Biochemist: The target is a phage tail assembly protein from Comamonas, possibly just one domain of it, and we start from a 66-residue minibinder.

Target: MSNKTVENNDNSKSVTLDTPLTLPSGTVITTVIVRKPSAGALRGLALSDLLRLQTDAIQTILPRVTEPMIVKQEVQNLDPADLVQLGTAVSSFLLPKADRADFQSE

Starting binder: MERRRRRRARRILRTLEAYLDAVMAYFGDDALEDVEYNMRGALEEAGVPYSDIRRLIRRVRRRHAR

Backbone model:
């Protein structure tokens, strides 16, 4: 097995698209970098909506956190599988780290 | 069945399972149900059978129950 485990959860995650995306320049991309949302990128959005993967919230934040930028028009045309992948990637940054034991609610 | 559809579904379920484990651990069963509700349409359009979605939810739920 030559595939390396990619650890992208510091500030960005790499997402491989099921359906390649053609940019206005004519360049076809198959990989999108999803960046950890800044406070500015989250403005106007409820964290609970993103955590629950509400489609409207995901589609609103994606142009703010993708490189190359997936603009509104391209977001509307995303393959459903890619919408799920990109949505989970961005929303996972809003979760506490899975291997920290200090998150408890009382 | 179509190889592309099967490969797509497997990838989606693997990604979603990791996410749902965290959602269940930190926010509980109600949030888990909400994710399923919000994503069901996209998942089915992507080729993920609803029975597989339900099995995934049950597996996550069982992993976090006593």
């Amino acid at each position: 097995m030559s595939n390396k485990t990619v650890e992208n959860n510091d500030n960005s995650k790499s997402v491989t698209l099921d359906t390649p995306l053609t940019l206005p320049s004519g360049t076809v991309i198959t990989t999108v970098i999803v960046r950890k949302p800044s406070a500015g990128a989250l403005r106007g959005l409820a964290l609970s909506d993103l955590l629950r993967l509400q489609t409207d919230a995901i589609q609103t934040i994606l142009p703010r956190v993708t490189e190359p930028m997936i603009v509104k028009q391209e977001v509307q045309n995303l393959d459903p599988a890619d919408l799920v992948q990109l949505g989970t990637a961005v929303s996972s940054f809003l979760l506490p780290k899975a291997d920290r034991a200090d998150f408890q609610s009382e | 069945m179509e190889r592309r559809r099967r490969r797509r579904a497997r990838r989606i379920l693997r990604t979603l399972e990791a996410y749902l484990d965290a959602v269940m651990a930190y926010f509980g069963d109600d949030a888990l149900e909400d994710v399923e509700y919000n994503m069901r349409g996209a998942l089915e359009e992507a080729g993920v059978p609803y029975s597989d979605i339900r099995r995934l939810i049950r597996r996550v739920r069982r992993r976090h129950a006593r």

Where does the binder sit?

Structural biologist: Two binder helices lie across a largely hydrophobic surface, formed by target Leu51 to Gln54 and the helical stretch from Pro80 to Leu95. Target Asp18, Asp79 and Arg52 add charges at the edges. Every structure and outcome here is a computer prediction of the interface, with nothing measured in a laboratory.

Biochemist: The first step combines I12N, L16I and N38Q. Is this variant a poorer binder than the parent sequence?

Structural biologist: Yes, it is predicted to be far poorer, with no reliable placement on the target. In the parent, binder Ile12 rests against target Ala81, Leu16 grazes the surface, and Asn38 hydrogen-bonds to the backbone of target Arg52. Glutamine may be too long for that bond, or asparagine too polar at position 12, but these effects can't be separated.

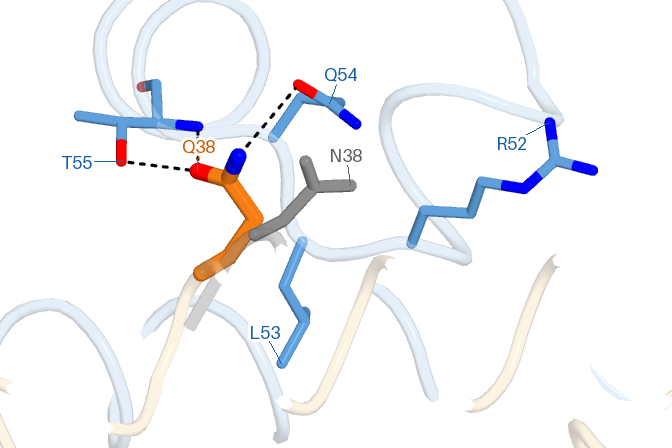
Binder change N38Q near target Arg52, Leu53 and Gln54, with the old side chain gray, the new one orange and target residues blue. Dashes in these pictures mark polar contacts in a single prediction; the description keeps to bonds found in a majority of the models.

Biochemist: Do L16E, V35I and N38S make the association less stable?

Structural biologist: Yes, the modelled association is much less stable, and the binder's position is again uncertain. Binder Val35 normally sits against target Arg52 and Leu53, where isoleucine adds bulk. Serine may fall short of the backbone that Asn38 reaches, and Glu16 would bring a charge near target Leu53.

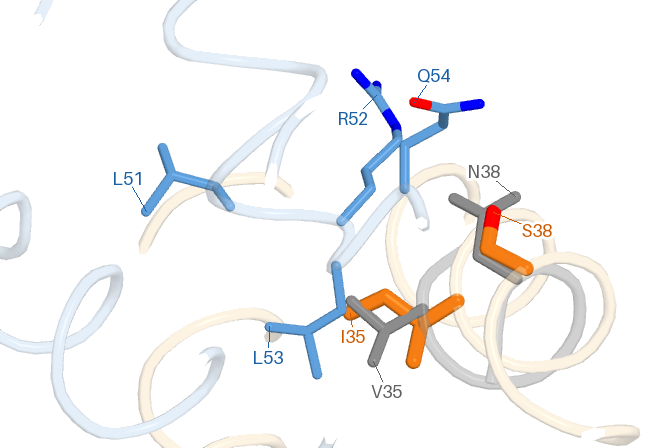
Binder changes N38S and V35I beside target Leu51, Arg52, Leu53 and Gln54.

Biochemist: How do Y19N, A22P and E45Q alter recognition of the target?

Structural biologist: Predicted recognition worsens. Binder Tyr19, on the first helix, spans target Leu53, Thr88, Ser91, Ser92 and Leu95 and hydrogen-bonds to the Leu51 backbone. Asparagine replaces all that with a hydrogen bond to target Ser91. Binder positions 22 and 45 keep their contacts, although proline may also strain the helix.

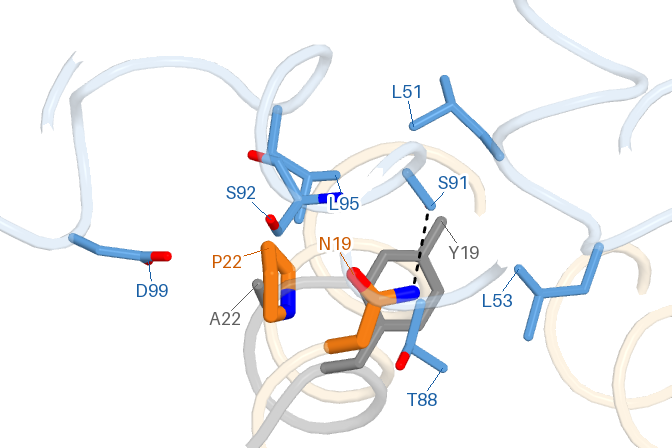
Binder changes Y19N and A22P with target residues including Leu51, Leu53, Ser91 and Leu95.

Biochemist: Can E45A be regarded as beneficial for engaging the target?

Structural biologist: Yes, it is predicted to help, and this becomes the parent sequence. Position 45, on the binder's second helix, touches target Pro80 before and after, so the contacts alone don't explain the gain. Plausibly a small, helix-favoring side chain suits that nonpolar ring better than a charged one.

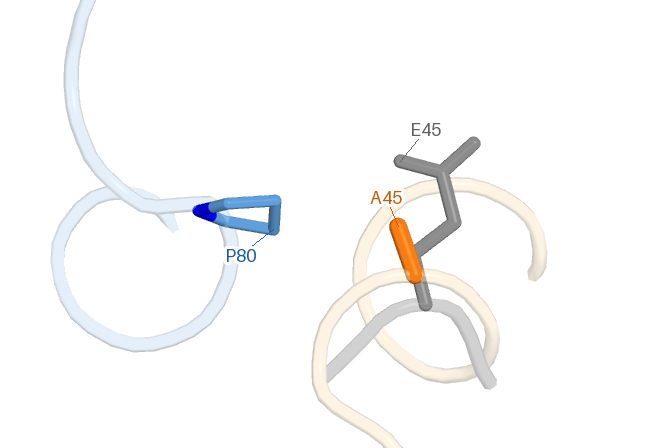
Binder change E45A next to target Pro80.

Biochemist: What is the impact of Y19L, A22V and A45D on binding strength?

Structural biologist: Computed binding strength falls sharply. Binder Leu19 still meets target Leu53, Thr88 and Ser91, but loses Ser92, Leu95 and the bond to the Leu51 backbone. Binder Val22 stays against target Leu95, while Asp45 returns an acid to the vicinity of target Pro80. Tyrosine's lost reach and the restored charge could both contribute.

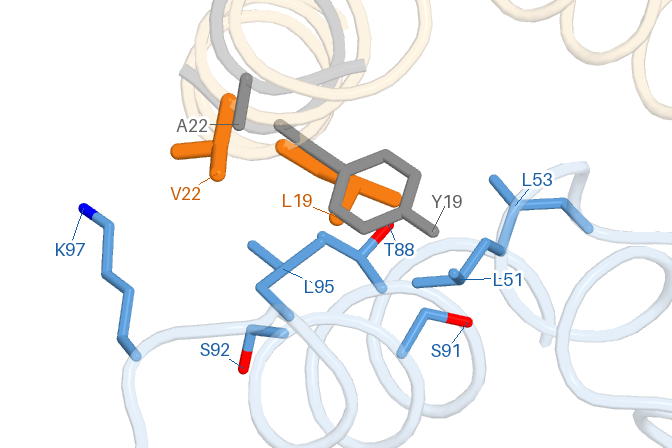
Binder changes Y19L and A22V among target residues including Leu51, Leu53, Thr88 and Leu95.

Biochemist: Tighter or looser binding after A18L, D34L and V35K?

Structural biologist: Much looser, by prediction. Binder Leu34 cannot keep aspartate's salt bridge to target Arg52, Lys35 gives up valine's contacts with target Arg52 and Leu53, and Asn38 loses its backbone bond. Binder Leu18 picks up target Phe103, but that apparently can't offset the weakened hold around the arginine.

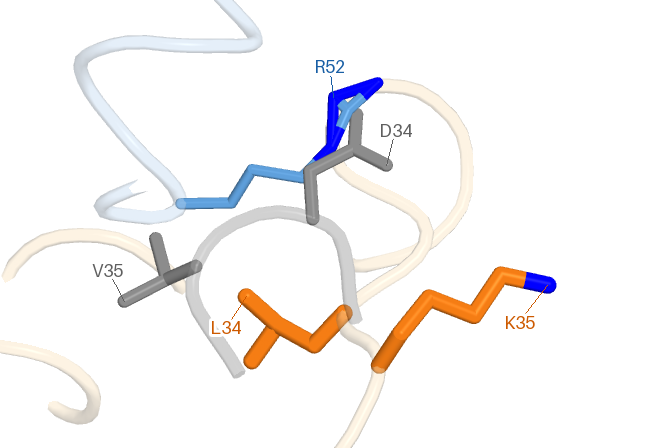
Binder changes V35K and D34L near target Arg52, with the old binder laid onto the new pose.

Biochemist: Do R11Q, A42G and L43R make a poorer binder?

Structural biologist: Yes, a far poorer one in the model, which finds no dependable arrangement. Glutamine cannot keep binder Arg11's salt bridge to target Asp18. Glycine at 42 may loosen the second helix, and arginine puts a charge where binder Leu43 lay against hydrophobic target Val84. Any of these could matter.

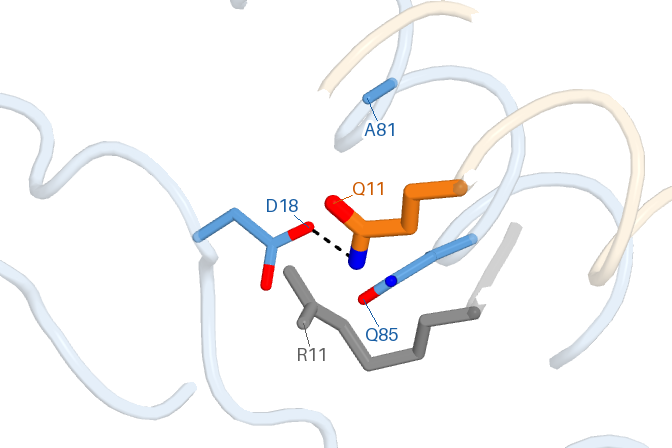
Binder change R11Q with target Asp18, Ala81 and Gln85.

Biochemist: Do R11L, T15N and A18H destabilize the association?

Structural biologist: No, the predicted association becomes more stable, and the changes carry forward. Binder Leu11 trades the Asp18 salt bridge for contact with target Gln104 and Glu106. Where binder Thr15 only brushed target Thr88, Asn15 hydrogen-bonds to target Gln85 and the Gln104 backbone and lies against Phe103. Binder His18 makes no lasting contact. The gain probably comes from engaging the target's C-terminal tail.

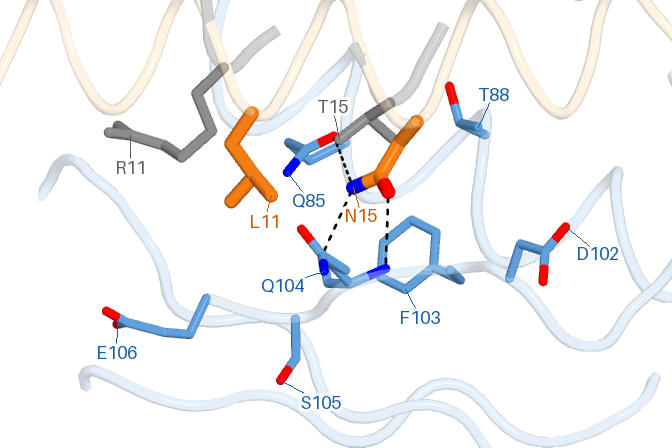
Binder changes T15N and R11L with target Gln85, Phe103, Gln104 and Glu106.

Biochemist: How does D34E alter recognition?

Structural biologist: Predicted recognition is essentially unchanged, so the parent sequence stays. Glutamate keeps both the packing and the salt bridge with target Arg52. Either acid seems able to reach that long, flexible side chain.

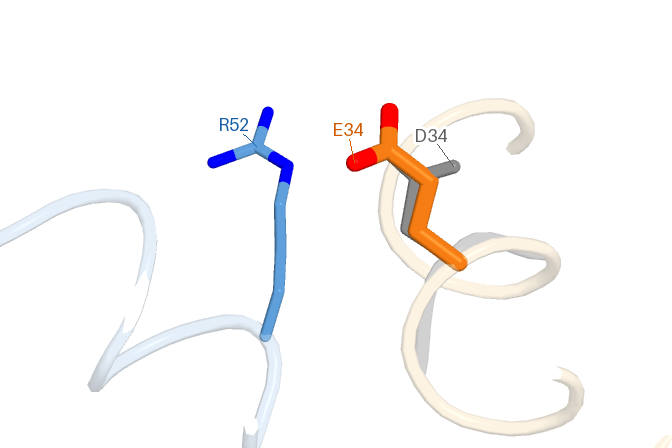
Binder change D34E beside target Arg52.

Biochemist: Are N15A, V23T and A45M beneficial?

Structural biologist: No, they are predicted to be highly detrimental, leaving the binding mode unresolved. Alanine lacks the amide that binder Asn15 uses to bond with target Gln85 and Gln104. Threonine adds polarity at binder position 23, near target Leu51, and methionine adds bulk by target Pro80. The blame can't be apportioned.

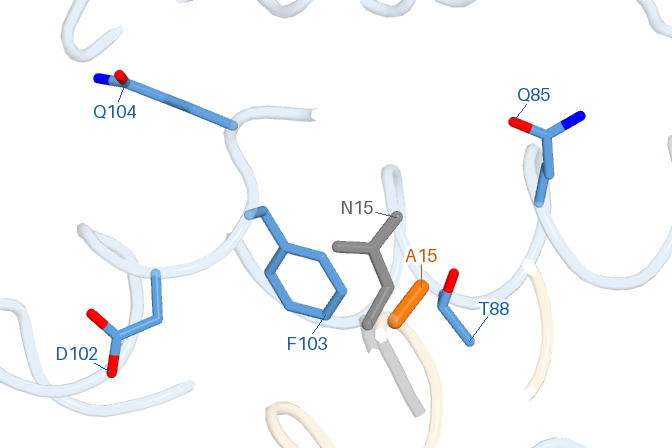
Binder change N15A with target Gln85, Phe103 and Gln104.

Biochemist: What do R4K, D34E and A46L do to binding strength?

Structural biologist: Predicted strength drops steeply. Lysine loses binder Arg4's faint contact with target Asp18, and Glu34 this time misses the salt bridge to target Arg52. Binder Leu46 touches target Pro80 and Ala81, as alanine did. Since D34E alone was neutral, I suspect leucine crowds that spot, though the contacts don't establish it.

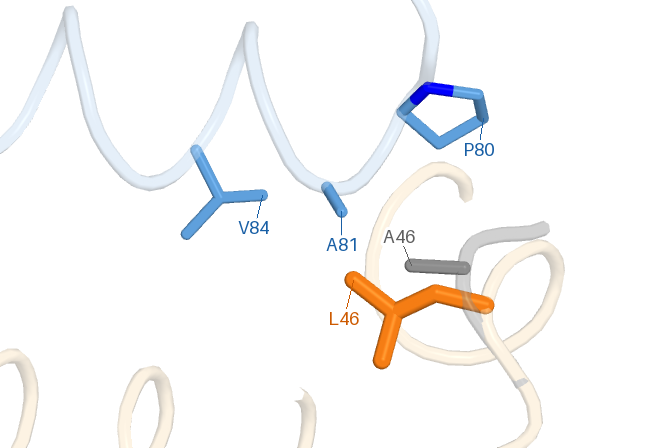
Binder change A46L against target Pro80, Ala81 and Val84.

Biochemist: Tighter or looser with L11N, A31F and A46M?

Structural biologist: Looser, the model suggests. Binder Asn11 drops leucine's contacts with the target tail, and binder Arg14 and Asn15 lose interactions with target Gln104. Binder Met46 keeps target Ala81 but loses Pro80. Binder Phe31 spreads over target Ser48, Leu51 and Arg52, where alanine just skimmed Arg52, yet that seems insufficient compensation.

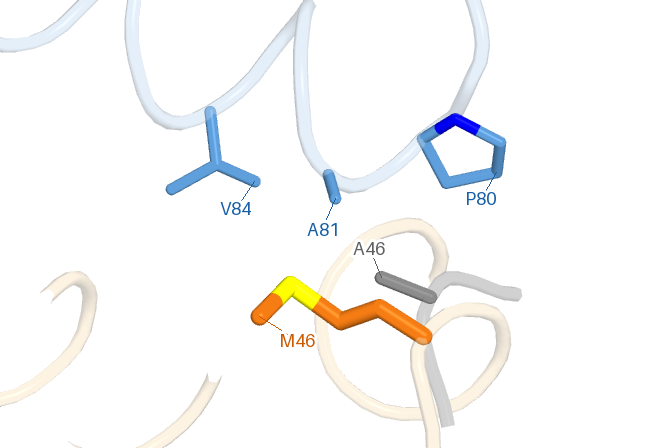
Binder change A46M near target Pro80, Ala81 and Val84.

Biochemist: Is the variant with R4M, R14K and Y26A a poorer binder?

Structural biologist: Yes, it is expected to be poorer. Binder Arg14 hydrogen-bonds to target Gln104 and the Asp102 backbone, whereas lysine holds neither, despite its matching charge. Binder Ala26 retains target Pro96 but loses tyrosine's bond to Asp99, and Met4 has no stable partner. Binder Leu11 also leaves the tail, suggesting that this whole region loosens.

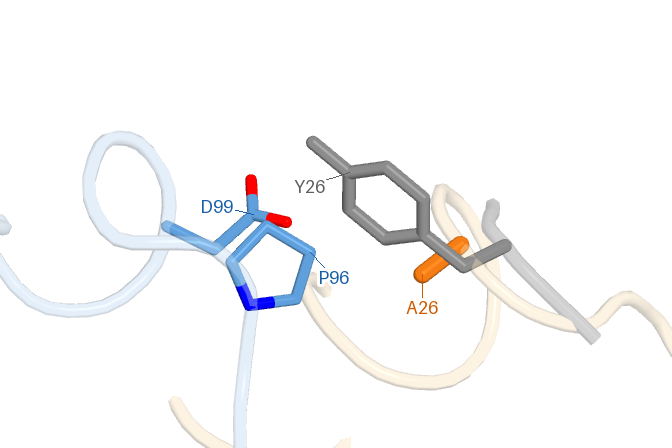
Binder change Y26A with target Pro96 and Asp99.

Biochemist: Do V23L, F27Q and A42L make the association less stable?

Structural biologist: No, computed stability rises, and this is the new parent sequence. Binder Ala42 hardly reached the target, while leucine nestles against target Pro80, Leu83 and Val84. Binder Leu23 makes only glancing contacts, and Gln27 gives up phenylalanine's packing against target Leu51. Elsewhere, binder Arg8 and Arg14 gain salt bridges to target Asp18 and Asp102, while some hydrogen bonds vanish, including binder Asn15's to target Gln85. Filling the hydrophobic patch is a likely contributor, though it isn't tested alone.

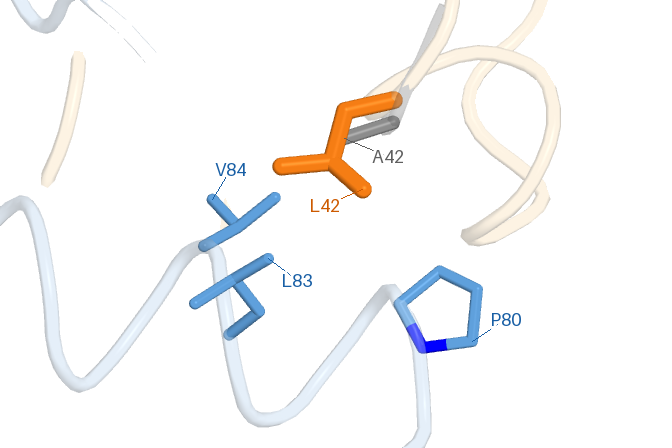
Binder change A42L against target Pro80, Leu83 and Val84.

Biochemist: How is recognition affected by A31R, L42W and L43E?

Structural biologist: It worsens greatly in the prediction. Binder Trp42 keeps target Val84 but loses Pro80 and Leu83, and Glu43 abandons leucine's contact with Val84. Binder Arg31 loses alanine's contact with target Arg52, perhaps through repulsion. The hydrophobic patch may accept neither so large a ring nor a charge.

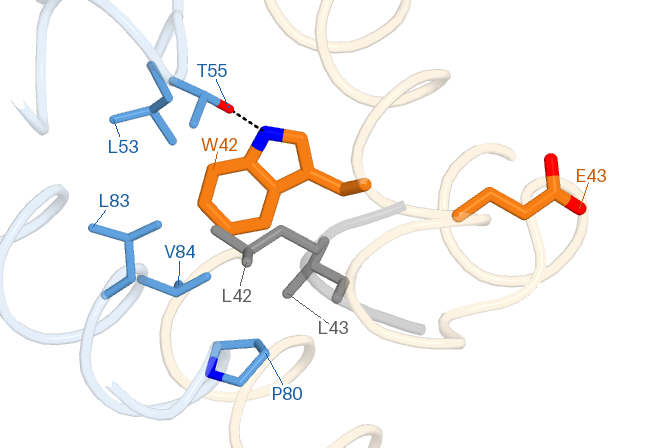
Binder changes L42W and L43E with target residues including Pro80, Leu83 and Val84.

Biochemist: Can I12R, V35Q and L43I be considered beneficial?

Structural biologist: No, they are predicted to do severe harm, and no trustworthy complex emerges. In the parent, binder Ile12 contacts target Ala81 and Gln85, Val35 contacts Arg52 and Leu53, and Leu43 contacts Val84. Arginine and glutamine make nonpolar contact points polar, and isoleucine alters the shape at 43, so several explanations remain open.

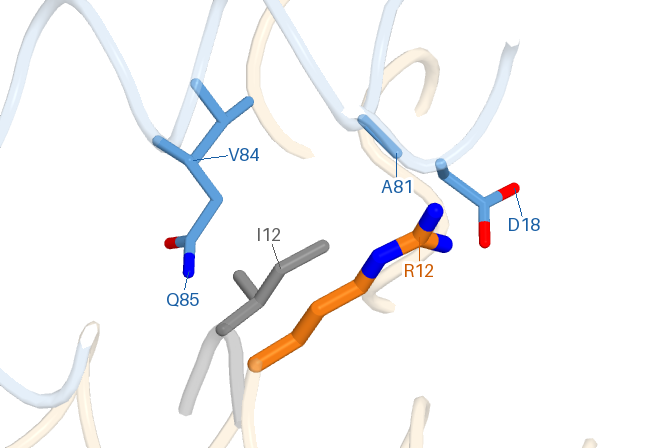
Binder change I12R near target Asp18, Ala81, Val84 and Gln85, with the variant laid onto the earlier design's pose.

Biochemist: What is the impact of Y26W on binding strength?

Structural biologist: Predicted strength is about the same, so tyrosine stays. Tryptophan keeps target Pro96 and also reaches Leu51 and Leu95. More contact evidently need not mean a better design.

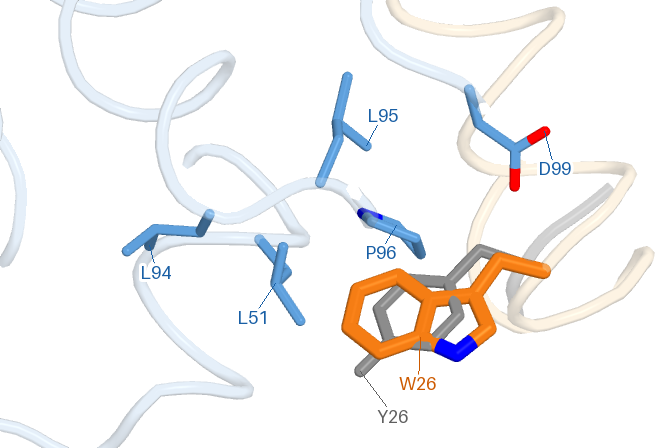
Binder change Y26W with target residues including Leu51, Leu95 and Pro96.

Biochemist: Which design comes out best overall?

Structural biologist: The one carrying R11L, T15N, A18H, V23L, F27Q, A42L and E45A. It is predicted to bind far better than the starting binder, with a confidently modelled interface.

Final binder: MERRRRRRARLILRNLEHYLDALMAYQGDDALEDVEYNMRGLLEAAGVPYSDIRRLIRRVRRRHAR

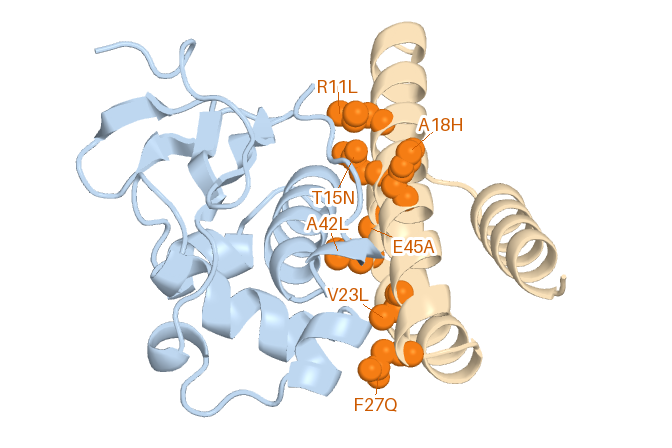
The whole final complex, with the target pale blue, the binder pale orange and side chains that differ from the start as orange spheres.

Biochemist: So what does this target want from a binder?

Structural biologist: The predictions favor a hydrophobic center with well-placed polar groups around it, although most evidence comes from grouped changes. On the binder's first helix, that means Tyr19 spanning the surface from target Leu51 to Leu95, Ile12 against Ala81, and Arg8 pairing with Asp18. Binder Leu11, Arg14 and Asn15 hold the target's tail, and either tyrosine or tryptophan serves at 26.

On the second helix, the predictions favor an acid at 34, Val35 and Asn38 around target Arg52. They also favor leucines at 42 and 43 over target Val84, with small alanines at 45 and 46 beside target Pro80. They argue against shrinking binder Tyr19, giving up the tail contacts, placing charge at 12, 35, 43 or 45, or putting oversized side chains at 42 and 46.